The target is an AraC family transcriptional regulator from Pseudomonadota, possibly a single domain of it. The site is a surface of helices and neighbouring loops, and the binder is a nanobody, numbered sequentially rather than by an antibody scheme.

Target sequence: MNSPPRDGVLQVSPLLRELIAQLATLAPEGEETKRHALLRALFLEELSLQPQLALHLPWPMEARMADICRQLVITPADDRGIEIWADSLSISAKTFQRHFTQQTGITFGQWKQRLRLLSSIPLLLAGNSIIHAAFESGYESHSAYSVAFKKLFGVSPSRFTL

Starting nanobody: QVQLVESGGGSVQAGGSLRLSCAASGRTSSLKAMAWFRQAPGKERENVAVINLLLGFAYYAESVKGRFTISRDNAKNTVYLQMNSLKPEDTAVYYCAASDRTLRDRDDLSEYDYWGQGTQVTVSS

Structure prediction before any mutation:
Amino acid sequence: MNSPPRDGVLQVSPLLRELIAQLATLAPEGEETKRHALLRALFLEELSLQPQLALHLPWPMEARMADICRQLVITPADDRGIEIWADSLSISAKTFQRHFTQQTGITFGQWKQRLRLLSSIPLLLAGNSIIHAAFESGYESHSAYSVAFKKLFGVSPSRFTL
Amino acid sequence: QVQLVESGGGSVQAGGSLRLSCAASGRTSSLKAMAWFRQAPGKERENVAVINLLLGFAYYAESVKGRFTISRDNAKNTVYLQMNSLKPEDTAVYYCAASDRTLRDRDDLSEYDYWGQGTQVTVSS
């Protein structure tokens, strides 16, 4: 359940990381190639079968914080800040952030950002525009989304558009 | 437009099982979440289970956790609700719902753009 955080930018399983890289280098024109279709299908299957493992999002060990994470993965566009979640546990935002970081190795904001960016890849692969994927993932602008996406995945979101 | 058609409802004795199906048709590629709601007579419609179609995560109301399982068959655009260890309190009309939007609040009925007509589940003691 709770894995130690990895150094570096990309926080996904090795298989999912390689699938992202392969999908990013393919540029289907007209009909999708057989190889691209199989890679896309495997990517979606890996997400559906083992979503917590595939995302490599470190879960907090404390049950109440883990439950917050379970709720957020259903509603990735939820924009409630740390103060609201800390209040639901009857602790200060400072205490929440300290415990969350101690247990996961990243801040609560960083955790939510990774979830949103990972959620955006299926949108891009389904043919949504970069602007649409950005807004559906809770970003205010195309440029903010693209910068964050590239920082996390090492490639721009344009490499995923059909 | 997306159309949702539920099936699999019926009557069962307490402790029994039923499996509901929700077949989606039309422009289903835009869907980002699907859910089951239920409404008992005289009560408000309530969320039972949700599946995030983007990432595959599932969530359950506390009253059904451990007894109900939501799952999907992407090839058939169908979502299932496996209901085990049924209790008389589970008696309700069960509705399939779907959203074109990434959810912000799983319990907010207005976030679900499409609804089925419902299927009756009756659990006798």

Nothing here is measured in a lab: structures and outcomes alike are computed. Each trial edits the best design so far, called the template. Edited residues always belong to the binder.

Assume Tyr59→Arg is introduced in CDR2. Is binding predicted to drop?

Result: Yes, sharply. Tyr59 lies against the target's Gln71 and Ile74, whereas the arginine variant cannot be placed reliably on the target. A flexible, charged chain may be a poor substitute for a flat ring here.

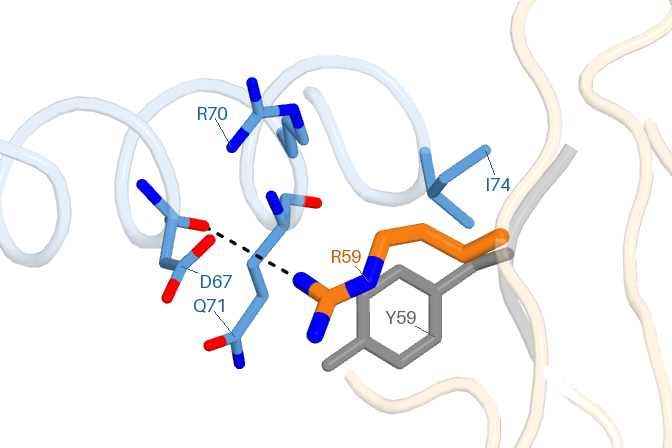
Tyr59→Arg beside target Asp67, Arg70, Gln71 and Ile74, with the old side chain gray, the new one orange and target residues blue. These views use one predicted model apiece and draw its polar contacts as dashes; the discussion ignores those that don't recur across predictions.

Is Ser29→Phe in CDR1, with Leu54→Phe in CDR2, an improvement or a regression?

Result: A predicted improvement, and the new template. Ser29 has no lasting contact, but Phe29 reaches target Leu23, Arg40, Leu125 and Ala126. Position 54 moves from target Pro122 and Leu123 to Phe43, Leu47, Ile121 and Pro122 as the binder shifts its pose. Both rings plausibly bury more nonpolar surface, though their shares cannot be separated.

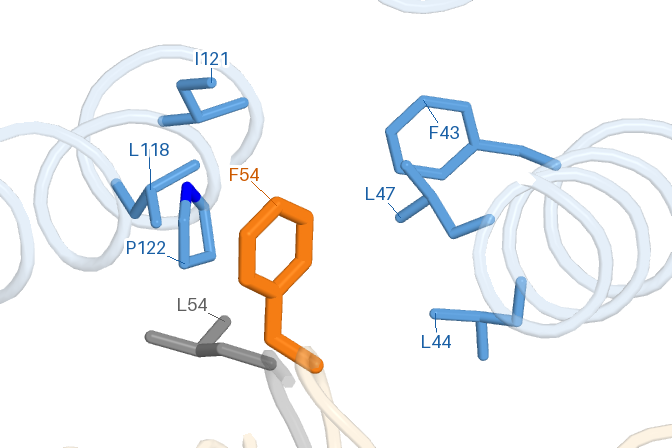
Leu54→Phe near target Phe43, Leu47, Ile121 and Pro122, with the old binder laid onto the new pose.

Does Asp105→Asn in CDR3 make a better or a worse binder?

Result: Neither; predicted binding is comparable, and the template stays. Both side chains merely graze target Thr75, so the negative charge seems to matter little.

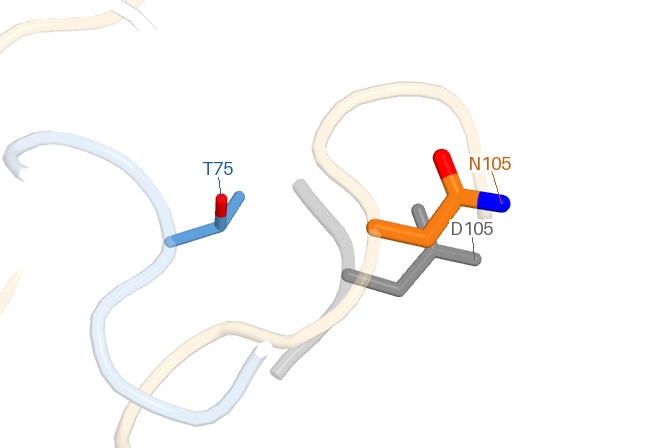
Asp105→Asn beside target Thr75.

How would you describe the impact of Arg27→Asn, Asn52→Arg and Leu103→Thr, spread across the three CDRs?

Result: Strongly negative, the prediction says. In the template, Arg27 and Asn52 hydrogen-bond to the backbone of target Pro28 and Val73 respectively, while Leu103 rests on target Thr75 and makes a backbone bond with Ala77. The variant has no dependable pose. Arginine may be too long to replace Asn52, but any of the edits could be responsible.

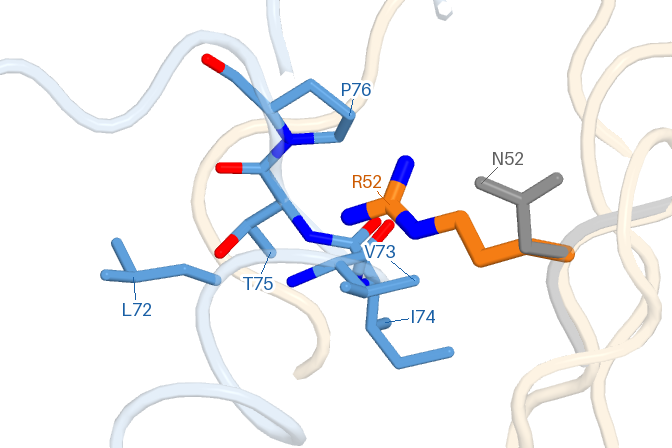
Asn52→Arg near target Val73, Ile74 and Thr75, with the variant laid onto the earlier design's pose.

What do Phe54→Tyr in CDR2 and Arg104→Tyr in CDR3 do to binding?

Result: They severely impair predicted binding, leaving no credible placement. Phe54 sits among the target's nonpolar Phe43, Leu47, Ile121 and Pro122, where a hydroxyl could be costly to bury. Arg104 hydrogen-bonds to the backbone of target Ala77 and forms a salt bridge with Asp79, which tyrosine cannot replace. Either change might account for the fall.

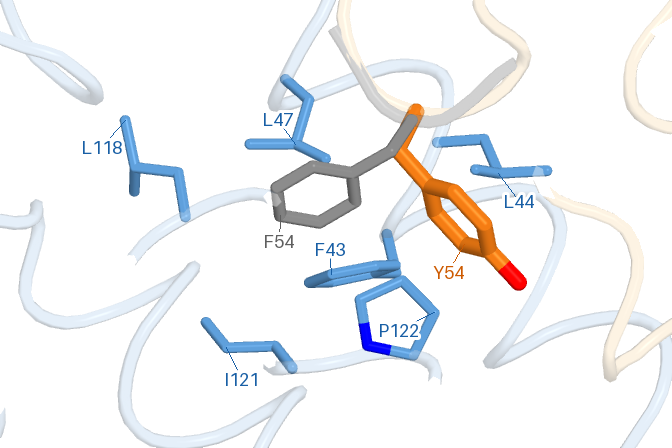
Phe54→Tyr among target Phe43, Leu47, Ile121 and Pro122.

Does a variant with Phe54→Ala and Leu55→Phe in CDR2, plus Thr102→Asn in CDR3, lose affinity?

Result: Yes, it is predicted to. Ala54 only skims the patch that the ring fills, and Asn102 keeps target Pro76 but loses Ala77. Binder Phe55 reaches further than the leucine, meeting target Leu47, Val73, Leu115, Leu118 and Ser119. Added contact at one position apparently fails to repay the losses elsewhere.

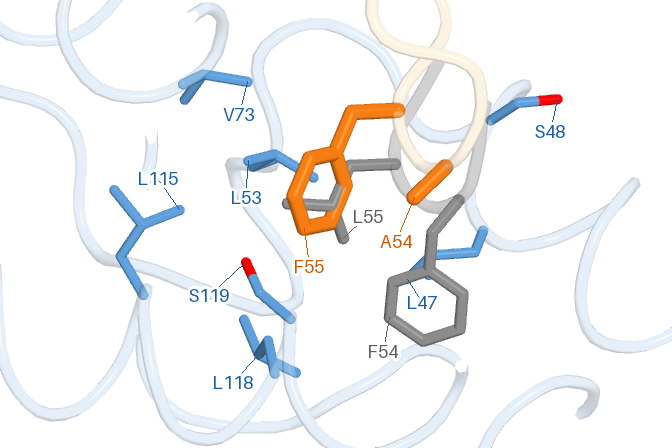
Leu55→Phe and Phe54→Ala near target Leu47, Val73, Leu115 and Leu118.

Suppose we introduce Phe57→Ile in CDR2. Is binding predicted to drop?

Result: No, it is predicted to stay level, and the edit is not kept. Isoleucine meets target Trp59 and Val73 just as phenylalanine does, suggesting that nonpolar contact matters here more than aromaticity.

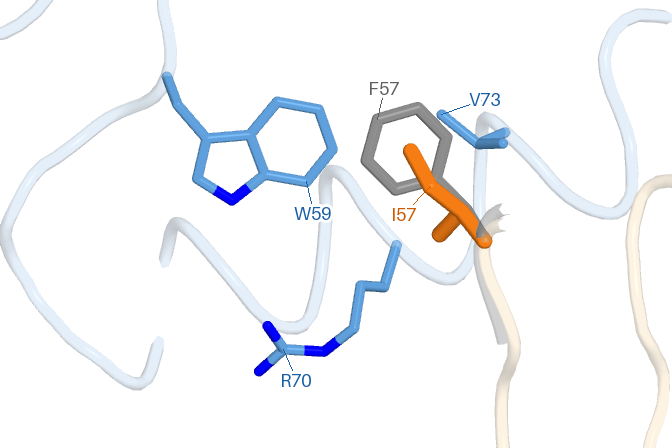
Phe57→Ile beside target Trp59, Arg70 and Val73.

Is Leu53→Phe in CDR2 an improvement or a regression?

Result: A large predicted regression. Leu53 only brushes target Leu44, and Phe53 has no persistent partner; binder Tyr59 also loses its contact with target Arg70. These small changes do not explain so large a fall, though the ring might disturb the loop's shape.

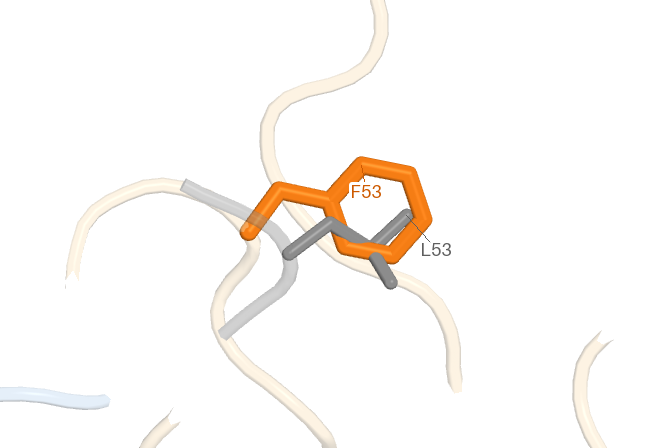
Leu53→Phe, with no target residue close enough to be drawn.

Would you expect Phe57→Ile in CDR2, with Asp100→Pro and Thr102→Ile in CDR3, to give a better or a worse binder?

Result: A better one by prediction, and all these edits enter the template. Thr102 touches target Pro76 and Ala77; Ile102 spans Pro76, Ser119, Leu123 and Glu136, and its backbone hydrogen-bonds to Glu136. Position 100 has no regular contact either way, although proline could stiffen the loop. Ile57 adds target Arg70 but is neutral alone, so the gain probably involves the CDR3 edits, even though binder Leu103 and Arg104 give up some contacts.

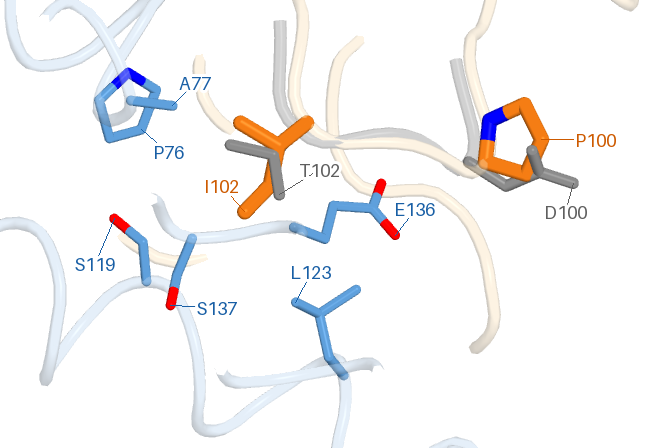
Thr102→Ile and Asp100→Pro, with target Pro76, Ser119, Leu123 and Glu136.

What is the impact of Tyr59→Gln in CDR2 together with Arg101→Lys in CDR3?

Result: Negative, in the prediction. Tyr59 now hydrogen-bonds to target Asp67 and lies against Asp67, Arg70 and Gln71; glutamine retains only Gln71. Lys101 loses the arginine's faint touch on target Glu136. The tyrosine looks the greater loss, in line with the Tyr59→Arg trial, but it is not isolated here.

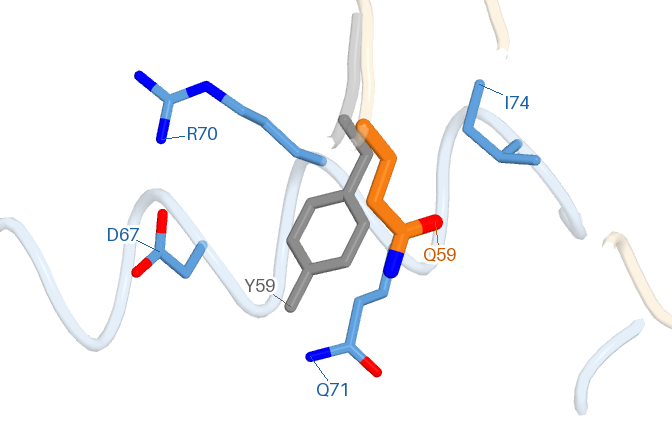
Tyr59→Gln beside target Asp67, Arg70, Gln71 and Ile74.

What do Ile57→Val in CDR2 and Asp105→Glu in CDR3 do to binding?

Result: They leave predicted binding about the same, so the template stands. Valine still covers target Trp59, Arg70 and Val73, and Glu105, like aspartate, hardly reaches target Thr75. Both positions seem tolerant of small changes in size.

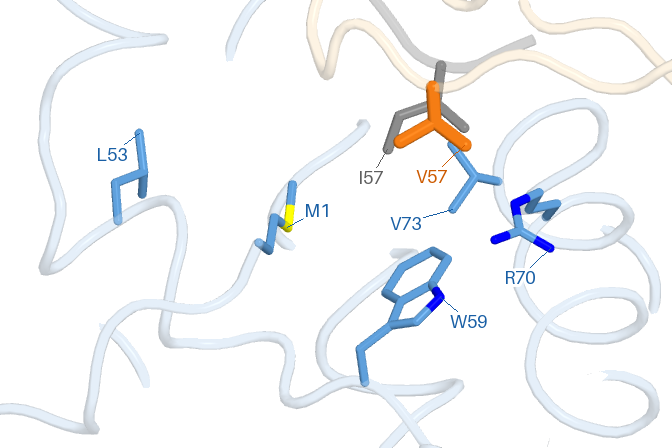
Ile57→Val beside target Trp59, Arg70 and Val73.

Does the CDR2 variant Leu55→Val lose affinity?

Result: Yes, predicted affinity falls. Binder Leu55 rests on target Val73, whereas valine only grazes Val73 and Leu118. The shorter chain probably lacks the reach, and the variant loses despite CDR3 regaining contacts with target Thr75 and Ala77.

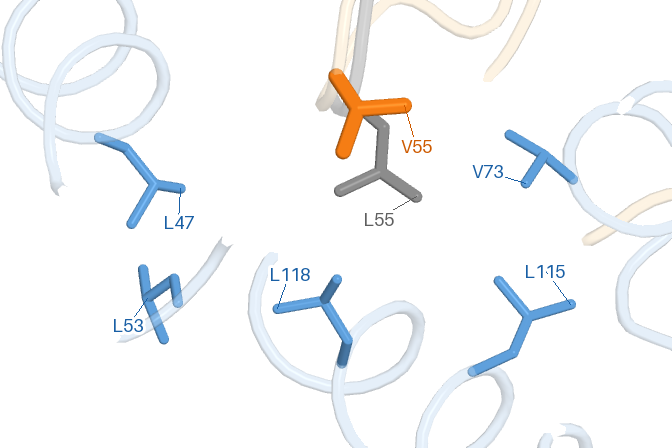
Leu55→Val near target Val73, Leu115 and Leu118.

Assume Leu53→Arg and Tyr59→Phe are introduced in CDR2. Is binding predicted to drop?

Result: Yes, steeply. Phe59 lies against target Arg70, Gln71 and Ile74 but has no hydroxyl to bond with Asp67. Arg53 loses the leucine's light touch on target Leu44. Since Leu53→Phe alone also fares very badly, the missing hydroxyl cannot simply take the blame.

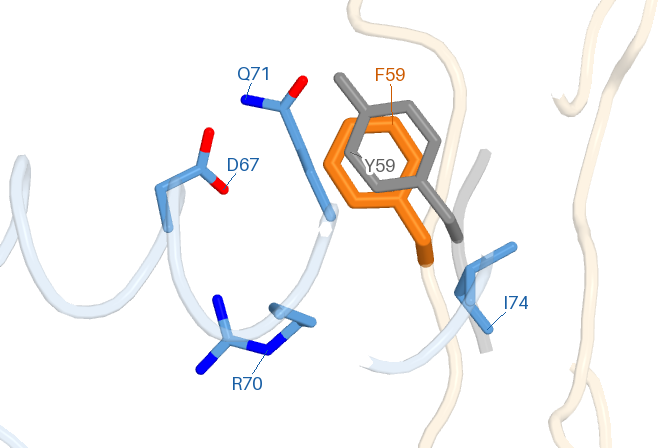
Tyr59→Phe beside target Asp67, Arg70, Gln71 and Ile74.

Is Lys32→Leu in CDR1 an improvement or a regression?

Result: A predicted improvement, which becomes the template. Both side chains sit against target Pro122 and Leu123. With the partners unchanged, the likely explanation is chemical: leucine covers this nonpolar patch without bringing a charge that prefers water.

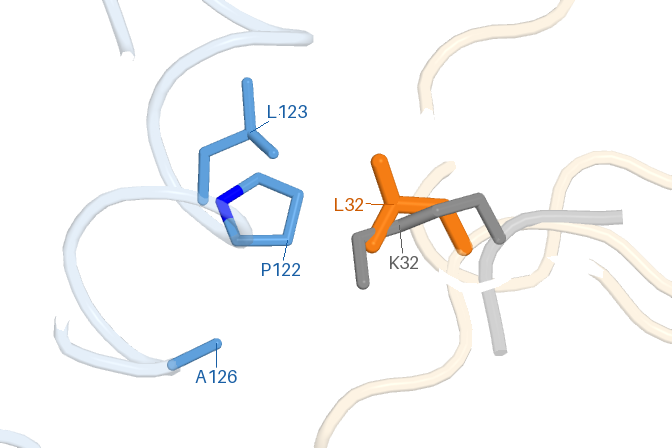
Lys32→Leu beside target Pro122, Leu123 and Ala126.

Do Gly26→Arg in CDR1 and Ile51→Tyr in CDR2 make a better or a worse binder?

Result: Neither; predicted binding is on par, and the edits are dropped. Gly26 just brushes target Glu32, and the arginine forms no lasting salt bridge with it. Position 51 scarcely meets target Ile74 before or after, so the added bulk seems to go unused.

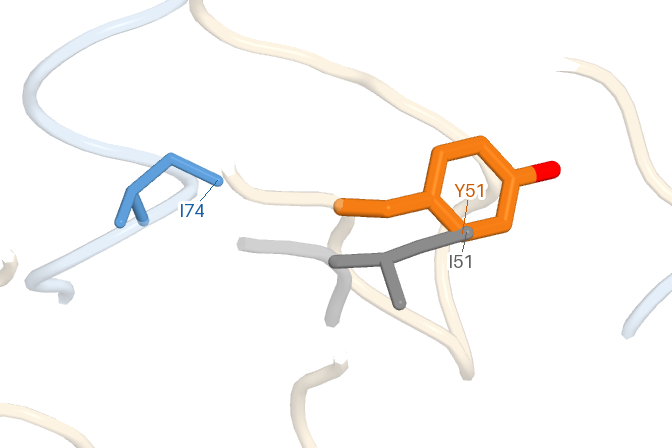
Ile51→Tyr near target Ile74.

How would you describe the impact of Asn52→Tyr in CDR2, with Glu111→Ser and Asp113→Asn in CDR3?

Result: Strongly negative, as modelled. Tyr52 still touches target Val73 but loses the asparagine's hydrogen bond to its backbone. Binder Arg104 also loses its bond to the backbone of target Glu136, although binder Arg101 gains a salt bridge with that residue. Positions 111 and 113 make no sustained contact, so position 52 is the leading suspect, though indirect effects remain possible.

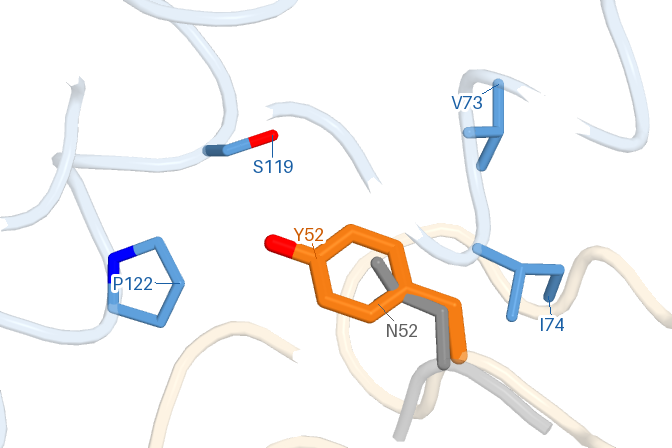
Asn52→Tyr near target Val73, Ile74, Ser119 and Pro122.

Does a variant with Leu32→Glu, Asn52→Ser and Leu103→Asp, across the three CDRs, lose affinity?

Result: Yes, the predicted loss is large. Glu32 keeps target Pro122 but loses Leu123, returning a charge to that nonpolar patch. Ser52 no longer bonds to the backbone of target Val73, and Asp103 retains only a glancing contact with target Thr75. Each is a plausible cost, and the trial cannot rank them.

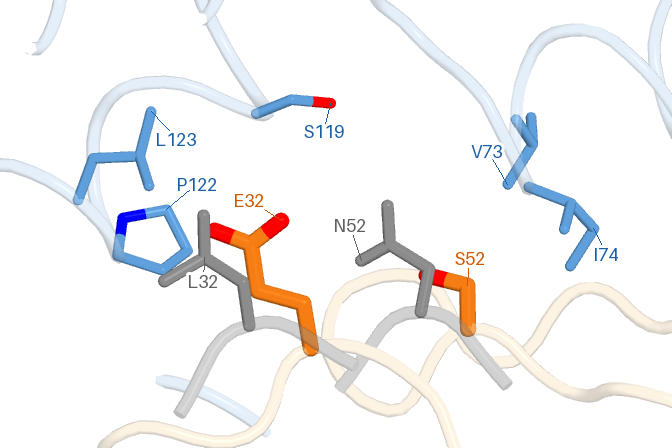
Leu32→Glu and Asn52→Ser near target Val73, Ile74, Pro122 and Leu123.

The best design overall is the template made by Lys32→Leu, which also carries Ser29→Phe, Leu54→Phe, Phe57→Ile, Asp100→Pro and Thr102→Ile. It is predicted to bind far better than the start, with a confidently modelled interface.

Final nanobody: QVQLVESGGGSVQAGGSLRLSCAASGRTFSLLAMAWFRQAPGKERENVAVINLFLGIAYYAESVKGRFTISRDNAKNTVYLQMNSLKPEDTAVYYCAASPRILRDRDDLSEYDYWGQGTQVTVSS

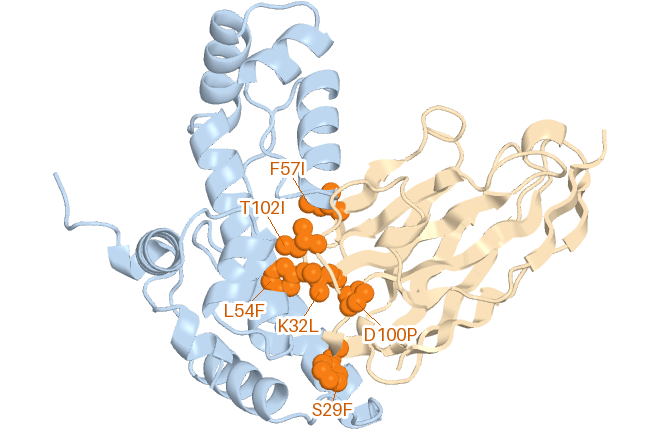
The final complex, with the target pale blue, the binder pale orange and side chains that differ from the start as orange spheres.

What, then, does this target want? The predictions favor nonpolar side chains around its Pro122 and Leu123: binder Leu32 on that pair, Phe54 reaching from Pro122 to Leu44 and Leu47, and Ile102 between Pro76, Leu123 and Glu136. Binder Phe29 extends the interface to target Pro28, His36 and Arg40. Of these, only Leu32 is supported by an isolated edit.

Along target Asp67 to Ile74, they favor binder Asn52 for its bond to the Val73 backbone, Tyr59 for its ring and hydroxyl, and the reach of Leu55. Binder position 57 accepts phenylalanine, isoleucine or valine, and positions 26, 51 and 105 appear permissive.

The predictions weigh against charge at binder position 32, shortening Leu55, and replacing Tyr59 or Leu53, even though Leu53 hardly meets the target. Replacing Asn52, Phe54 or Arg104 also looks risky, although that evidence comes only from combined edits.